# Substitutions in a minibinder against a CYTH domain-containing protein

The target is a CYTH domain-containing protein from Eggerthia catenaformis.

Target sequence: MENLEIEYKILLTEEKFKDIINQYPMHIYTQINYYFTSKELSSKKYALRIRKKEKTYEMTLKTPASIGRHEYNISLTQEEAADYLKGIWKENPITQRLIREGFSLKEIHLFSSLKTTRHDYLMTYGILSLDKNYYENKIDYELEFEINDIEKGKKQFEELLKKHHLQYNHNCPSKLKRIINAKVLTEK

Starting binder: NQALKYAIDFVYAALWVSSGGGDDDDDSNDPEGKELIYNSPEDKRMMAALRVRLARLEAELAQ

This is the structural model for those sequences.
Amino acid sequence: MENLEIEYKILLTEEKFKDIINQYPMHIYTQINYYFTSKELSSKKYALRIRKKEKTYEMTLKTPASIGRHEYNISLTQEEAADYLKGIWKENPITQRLIREGFSLKEIHLFSSLKTTRHDYLMTYGILSLDKNYYENKIDYELEFEINDIEKGKKQFEELLKKHHLQYNHNCPSKLKRIINAKVLTEK
Amino acid sequence: NQALKYAIDFVYAALWVSSGGGDDDDDSNDPEGKELIYNSPEDKRMMAALRVRLARLEAELAQ
Repeated sequence: MENLEIEYKILLTEEKFKDIINQYPMHIYTQINYYFTSKELSSKKYALRIRKKEKTYEMTLKTPASIGRHEYNISLTQEEAADYLKGIWKENPITQRLIREGFSLKEIHLFSSLKTTRHDYLMTYGILSLDKNYYENKIDYELEFEINDIEKGKKQFEELLKKHHLQYNHNCPSKLKRIINAKVLTEK
Repeated sequence: NQALKYAIDFVYAALWVSSGGGDDDDDSNDPEGKELIYNSPEDKRMMAALRVRLARLEAELAQ
């Protein structure tokens, strides 16, 4: 099921990040996103990833739709995920779909990964997430507030800004956008 | 030739993501700021540079 999610995103200094995570009883977990690409995938606006969350692995394919995106998810074993990360493309419902649609699996390769240690706190009108992100030999820190009510969630976000002395004009770039920017600077 | 093909693949991905595509977190936005996030003057300059890089890489591959 696809939903339009509304969230606020702010890049933080390390010092502010540490200050904020100590003020809430956070639920902490680490995840790794592995991003795959090929010329064909990008040209058709298909996104393919594997996400490791604790001891579970999930492959996700997102494809264009008239509204939002179609999302196809499949759970992987550790051994299956290791094979895909090595470029060994065993059949599953997603890879079979790609073959039927004319994609060459052997052209698909891992181009980047993102490790995130997420600190979550459920609030009345949204979820507060404090992320420490590791990618491309960089670390950054991010606050996200995903709201479940447009008006009340916005007000609660404004209260968070005031409480933590934060400025917000617009969302910071997405995690993937920041990864791409870092790779542009290091790949010549 | 494999390194050149991967470099081309990266530029295609970079162009798509820089225009607002490809993020698995969602397409959601604050109500006021989406255009600024993905189409800033800096983004436009980077995408233009990426298109020049793509043309060079593709010419090299054709040789």

All structures and outcomes below are predictions from a structural model, unverified by measurement.

1. The first variant combines p.Asp9Val, p.Ala13Gly and p.Arg53Phe. In the starting binder, the initial reference, Asp9 of helix 1 lies against target Ser38, Lys39 and His109 and hydrogen-bonds to the Lys39 backbone. Ala13 and Arg53 only graze the target. The variant ranks far worse, with no reliable binding mode. Valine cannot form side-chain hydrogen bonds and glycine destabilizes helices, so either could contribute.

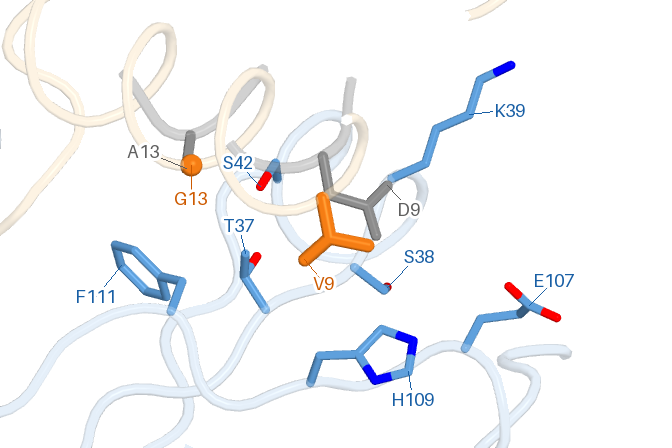
Substitutions p.Asp9Val and p.Ala13Gly near target Thr37, Lys39 and His109, with old side chains gray, new ones orange and target residues blue. These views use one predicted model apiece and draw its polar contacts as dashes; a bond that most other predictions lack is treated as absent in the text.

2. Next come p.Tyr6Val, p.Asp25Lys and p.Glu58Asn. Binder Tyr6 rests on target His109, Asp25 in the loop skims target Lys62 and Lys175, among others, and Glu58 brushes target Lys39. Predicted binding is much weaker, and the model cannot place the binder confidently. Shortening residue 6 or removing negative charge near lysines may be responsible.

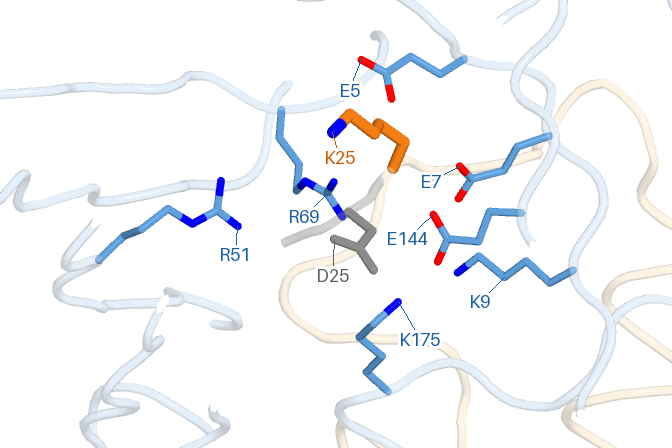
Substitution p.Asp25Lys, overlaid on the reference pose, near target Glu7, Arg51 and Lys175.

3. Substitutions p.Phe10Tyr and p.Asp23Tyr alter a helix 1 residue touching target Lys183 and Val184 and a loop residue just reaching target Lys62, Arg69 and Leu176. This pair comes out behind in the prediction. Tyr10 keeps Lys183 but trades Val184 for target Thr37, His109 and Phe111, while Tyr23 meets target Lys45, Pro64 and Arg69. These basic surroundings may suit a carboxylate better than a ring.

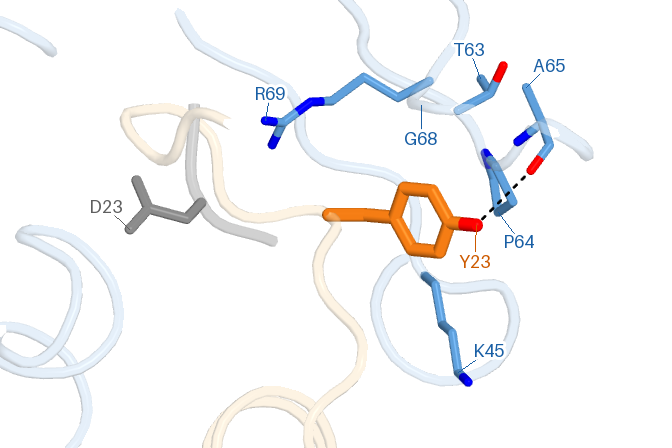
Substitution p.Asp23Tyr, with the old binder overlaid on the new pose, near target Lys45, Pro64 and Arg69.

4. In helix 3, p.Leu50Ile and p.Glu58Ala replace residues in marginal contact with target Val184 and Lys39, respectively. The variant ranks far worse and has no dependable pose. Such faint contacts do not explain the result.

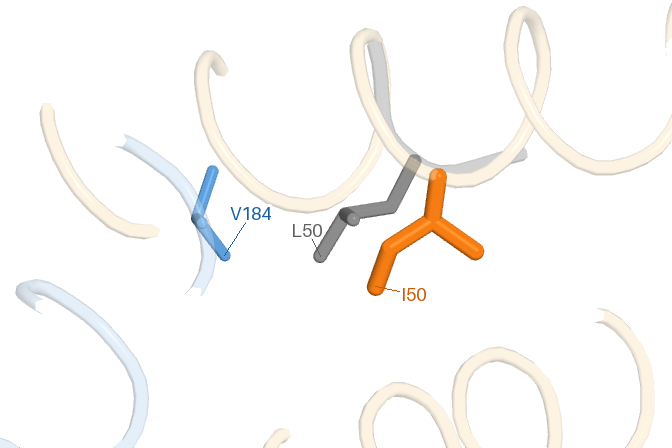
Substitution p.Leu50Ile, overlaid on the reference pose, beside target Val184.

5. Here p.Asp9Gln accompanies p.Asp27Glu and p.Asn29Ser. Asp9 bonds to the target's Lys39 backbone, Asp27 has no stable partner, and Asn29 grazes target Glu5, Ile6 and Glu7. The prediction puts this variant far behind. Gln9 bonds instead to target His109 and the Glu107 backbone, Glu27 meets target Ile6 and Ile67, and Ser29 makes no lasting contact. The longer residue 9 may fit poorly against the Lys39 backbone.

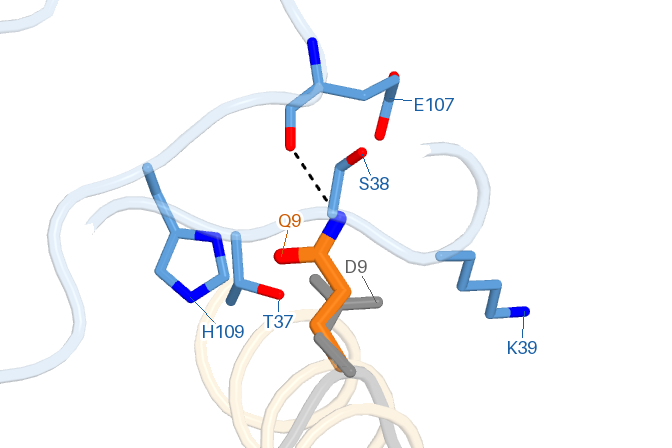
Substitution p.Asp9Gln among target Ser38, Lys39, Glu107 and His109.

6. The loop receives p.Ser28Pro and p.Asn29Ile, where both original residues lightly touch the target around Glu5 and Glu7. The variant ranks better and becomes the reference. Ile29 packs against target Ile6 and Tyr8, binder Asp23 forms a salt bridge with target Arg49, and binder Asp26 no longer sits near the like-charged target Glu7. Hydrophobic contact and a stiffer loop could both help.

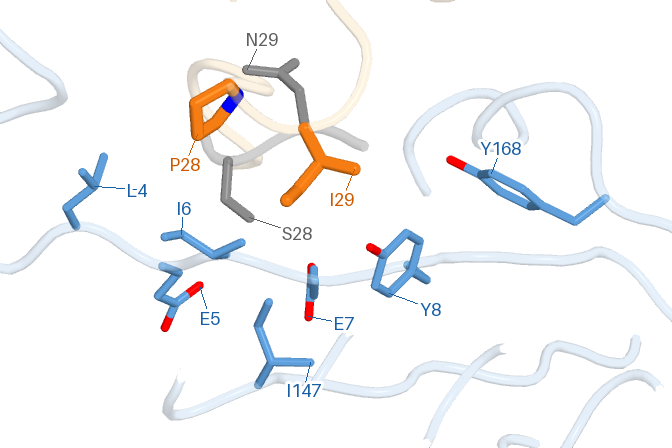
Substitutions p.Ser28Pro and p.Asn29Ile beside target Glu5, Ile6, Glu7 and Tyr8.

7. Tyrosines enter through p.Gly22Tyr, p.Met46Tyr and p.Glu58Tyr. In the reference, the Gly22 backbone bonds to target Arg69, Met46 contacts target Val184, and Glu58 pairs with target Lys39. Predicted binding is far weaker. The pose shifts, with Tyr22 against target Leu176 and Tyr46 bonded to target Asn181. Binder Asp24 now pairs with target Arg49, but Asp23 and residue 58 lose their salt bridges, perhaps a cost of accommodating bulky rings.

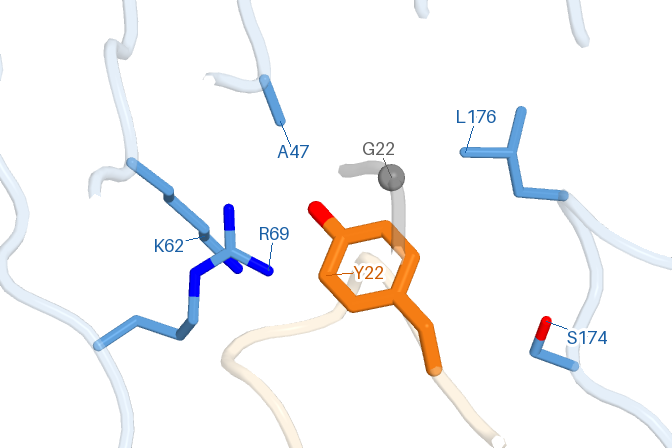
Substitution p.Gly22Tyr, with the old binder overlaid on the new pose, near target Arg69, Ser174 and Leu176.

8. This variant carries p.Asp9Ser, p.Ile29Lys and p.Asp43Gly. Asp9 bonds to target His109 and the Lys39 backbone, Ile29 covers target Ile6 and Tyr8, and Asp43 of helix 3 pairs with target Lys177. It comes out far behind in the prediction, without a credible pose. Three separate footholds change together, so their effects cannot be separated.

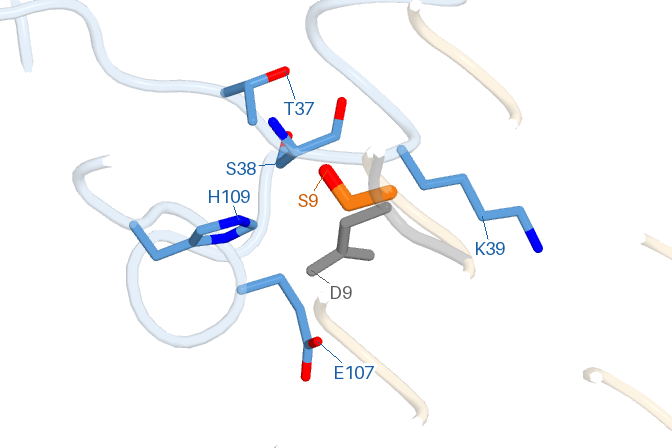
Substitution p.Asp9Ser near target Ser38, Lys39 and His109.

9. Substitutions p.Phe10Thr, p.Ile29Leu and p.Tyr38Phe follow. Phe10 spans target Lys183, Val184 and Glu187, Ile29 touches target Ile6 and Tyr8, and Tyr38 of helix 2 bonds to target Ser174 while leaning on Lys177. The combination ranks far worse. Thr10 retains only Lys183, Leu29 scarcely reaches the target, and Phe38 loses the Ser174 bonds. Threonine is probably too small to cover the target helix as phenylalanine does.

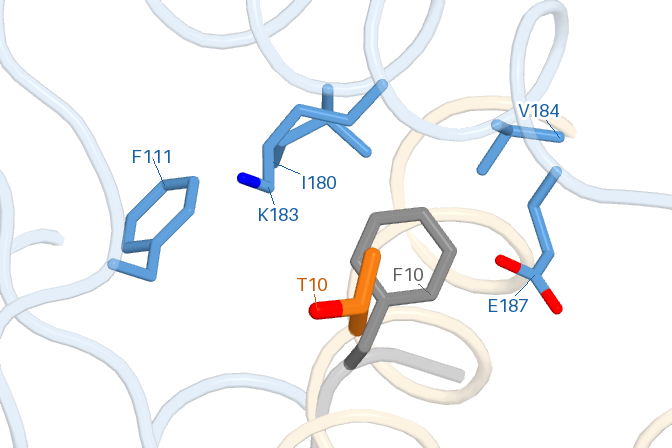
Substitution p.Phe10Thr facing target Ile180, Lys183, Val184 and Glu187.

10. Helix 1 takes p.Tyr6Arg and p.Ala13Val. Tyr6 lies on target His109, and Ala13 hardly reaches target Thr37 and Ser42. Predicted binding is essentially unchanged, so the reference stays. Arg6 keeps His109 and Val13 packs against target Thr37 and Phe111. Lost loop contacts with target Tyr8, His170 and Asn171 may offset that added packing.

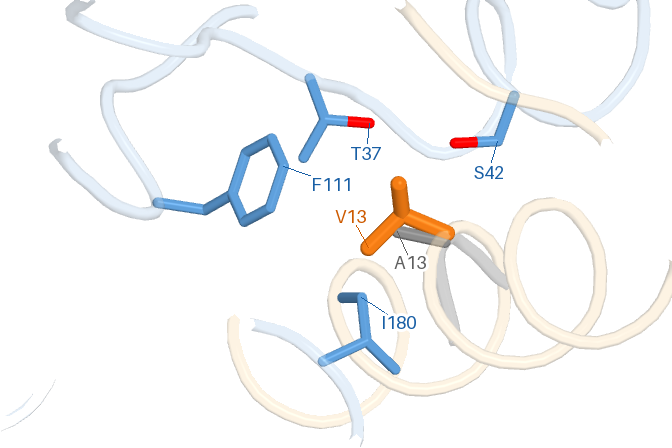
Substitution p.Ala13Val near target Thr37, Ser42, Phe111 and Ile180.

11. Now p.Tyr6Arg is paired with p.Asp43Asn, changing the residue on target His109 and the one salt-bridged to target Lys177. The variant comes out ahead in the prediction and is the new reference. Arg6 holds His109, Asn43 hydrogen-bonds to Lys177, and binder Leu36 gains target His170, although binder Tyr38 releases target Ser174. A neutral partner seems sufficient for Lys177, but the contacts do not clearly explain the gain.

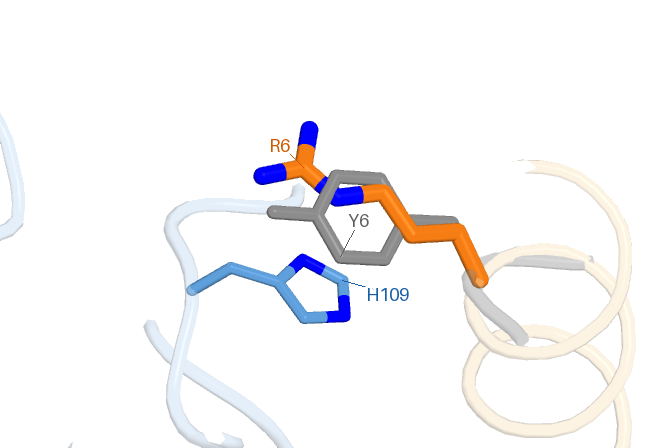
Substitution p.Tyr6Arg beside target His109.

12. Substitution p.Ala13Val returns with p.Pro28Ser and p.Ile29Asn, which restore the starting loop. Ala13 sits just short of target Thr37 and Ser42, Pro28 grazes target Ile6, and Ile29 contacts target Ile6 and Tyr8. Predicted binding is stronger, and all three are carried forward. Val13 again reaches target Thr37 and Phe111, while Asn29 keeps Ile6 and bonds to the target's Glu7 backbone. Since valine brings no net gain in variant 10, any benefit probably depends on the accompanying residues.

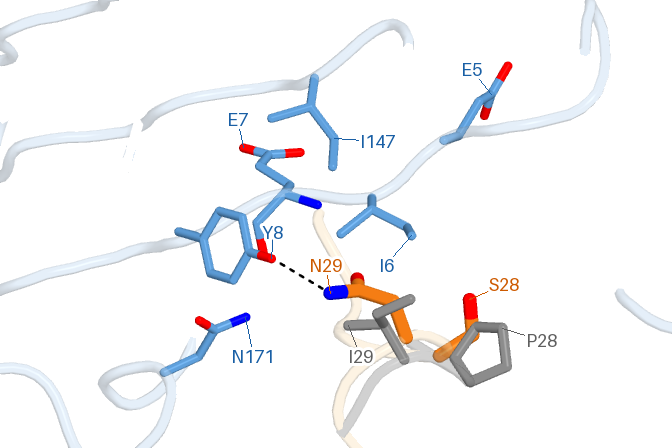
Substitutions p.Pro28Ser and p.Ile29Asn beside target Ile6, Glu7 and Tyr8.

13. The next set is p.Tyr12Gln, p.Asp24Tyr and p.Asp26Asn. Tyr12 rests against target Lys39, Asp24 skirts target Arg49, Lys62 and Arg69, and Asp26 brushes target Lys9. The variant ranks worse. Tyr24 settles among target Tyr35, Ala47, Arg49 and Lys62, and Asn26 meets target Glu5. However, Gln12 only grazes Lys39, and binder Asp9 loses target Ser38 and Lys39. Loosening helix 1 may outweigh the loop's gains.

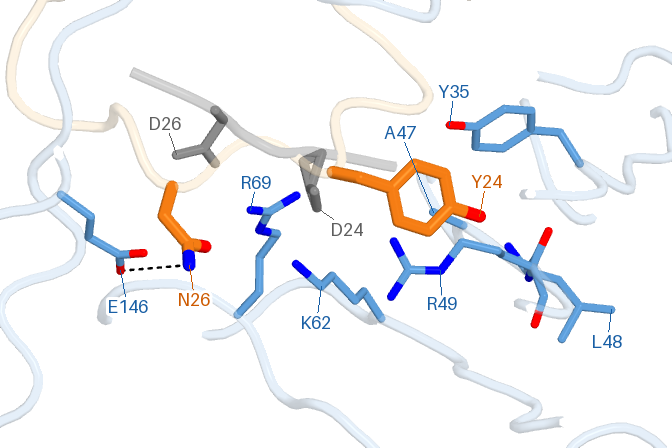
Substitutions p.Asp24Tyr and p.Asp26Asn near target Tyr35, Arg49 and Lys62.

14. Substitutions p.Asp9Ser, p.Tyr12Phe and p.Gly22Glu affect two residues touching target Lys39 and one whose backbone bonds to target Arg69. Weaker binding is predicted. Ser9 keeps the Lys39 backbone bond but loses target His109, Phe12 adds target Ser43, and Glu22 pairs with Arg69. Binder Asp23 gives up its salt bridges to target Arg49 and Lys62, as in variant 7, suggesting that a side chain at position 22 rearranges the loop.

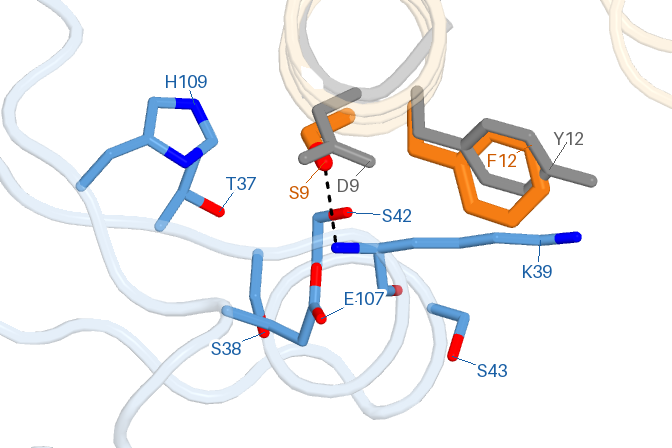
Substitutions p.Asp9Ser and p.Tyr12Phe near target Lys39, Ser43 and His109.

15. This variant joins p.Arg6Met, p.Asp30Glu and p.Gly33Tyr. Arg6 contacts target His109, Asp30 lies against target His170 and bonds to the Asn171 backbone, and Gly33 of helix 2 skims His170. It falls behind in the prediction. Met6 keeps His109 and Tyr33 engages target Asn171 and Cys172, but Glu30 loses the aspartate's contacts. Binder Asp27 and Asn29 also lose their bonds to target Lys9 and Glu7, so the loop may be displaced.

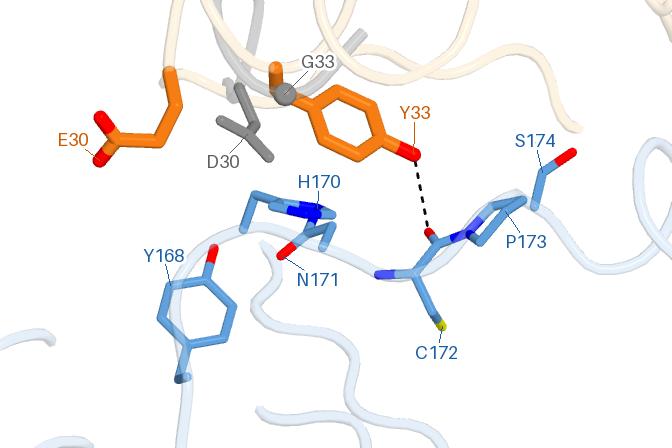
Substitutions p.Asp30Glu and p.Gly33Tyr near target Tyr168, His170, Asn171 and Cys172.

16. With p.Arg6Leu and p.Gly33Phe, the residues on target His109 and near target His170 change while Asp30 stays. The variant ranks worse. Leu6 retains His109 and Phe33 lies on target Asn171 and Cys172, yet binder Asn29 and Asp30 lose their bonds to the target backbone. A ring at position 33 plausibly crowds the loop, though both variants testing one also remove Arg6.

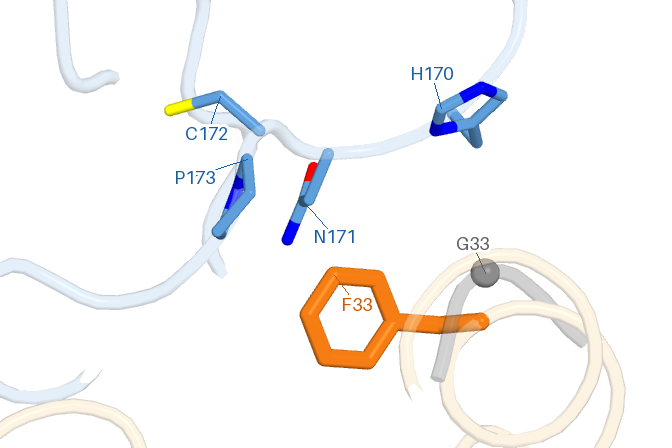
Substitution p.Gly33Phe beside target His170, Asn171, Cys172 and Pro173.

The best design overall is variant 12, which differs from the start by p.Tyr6Arg, p.Ala13Val and p.Asp43Asn. It ranks far better than the starting binder, and its interface is predicted with confidence.

Final binder: NQALKRAIDFVYVALWVSSGGGDDDDDSNDPEGKELIYNSPENKRMMAALRVRLARLEAELAQ

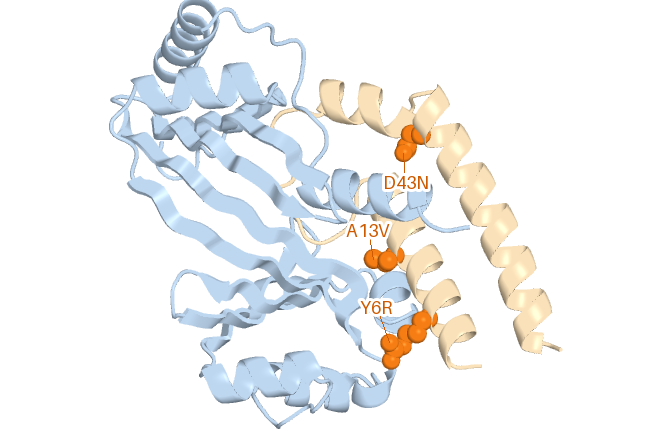
The final complex, with the target pale blue, the binder pale orange and side chains that differ from the start as orange spheres.

The predictions favor a binder whose first helix carries much of the interface. It offers arginine at position 6 to target His109, aspartate at 9 to the Lys39 backbone, and an aromatic ring at 12 to Lys39 itself. Phe10, Val13, Ala14, Trp16 and Val17 supply nonpolar packing against target Thr37, Tyr46, Phe111, Leu176, Ile180 and Val184.

In the binder's loop, the favored residues are small or polar: Gly22 at target Arg69, acidic Asp23 between target Arg49 and Lys62, Asp27 at target Lys9, and Asn29 and Asp30 bonded to the target backbone. In the later helices, Leu36 and Ile37 cover target His170, neutral Asn43 bonds to target Lys177, and Met46 and Leu50 meet target Val184.

The predictions disfavor replacing binder Asp9, Phe10 or Glu58, putting aliphatic residues at position 6, and adding bulk at 22 or 33, although each was tested only alongside other substitutions. New contacts often fail to improve predicted binding when existing hydrogen bonds and salt bridges are lost with them.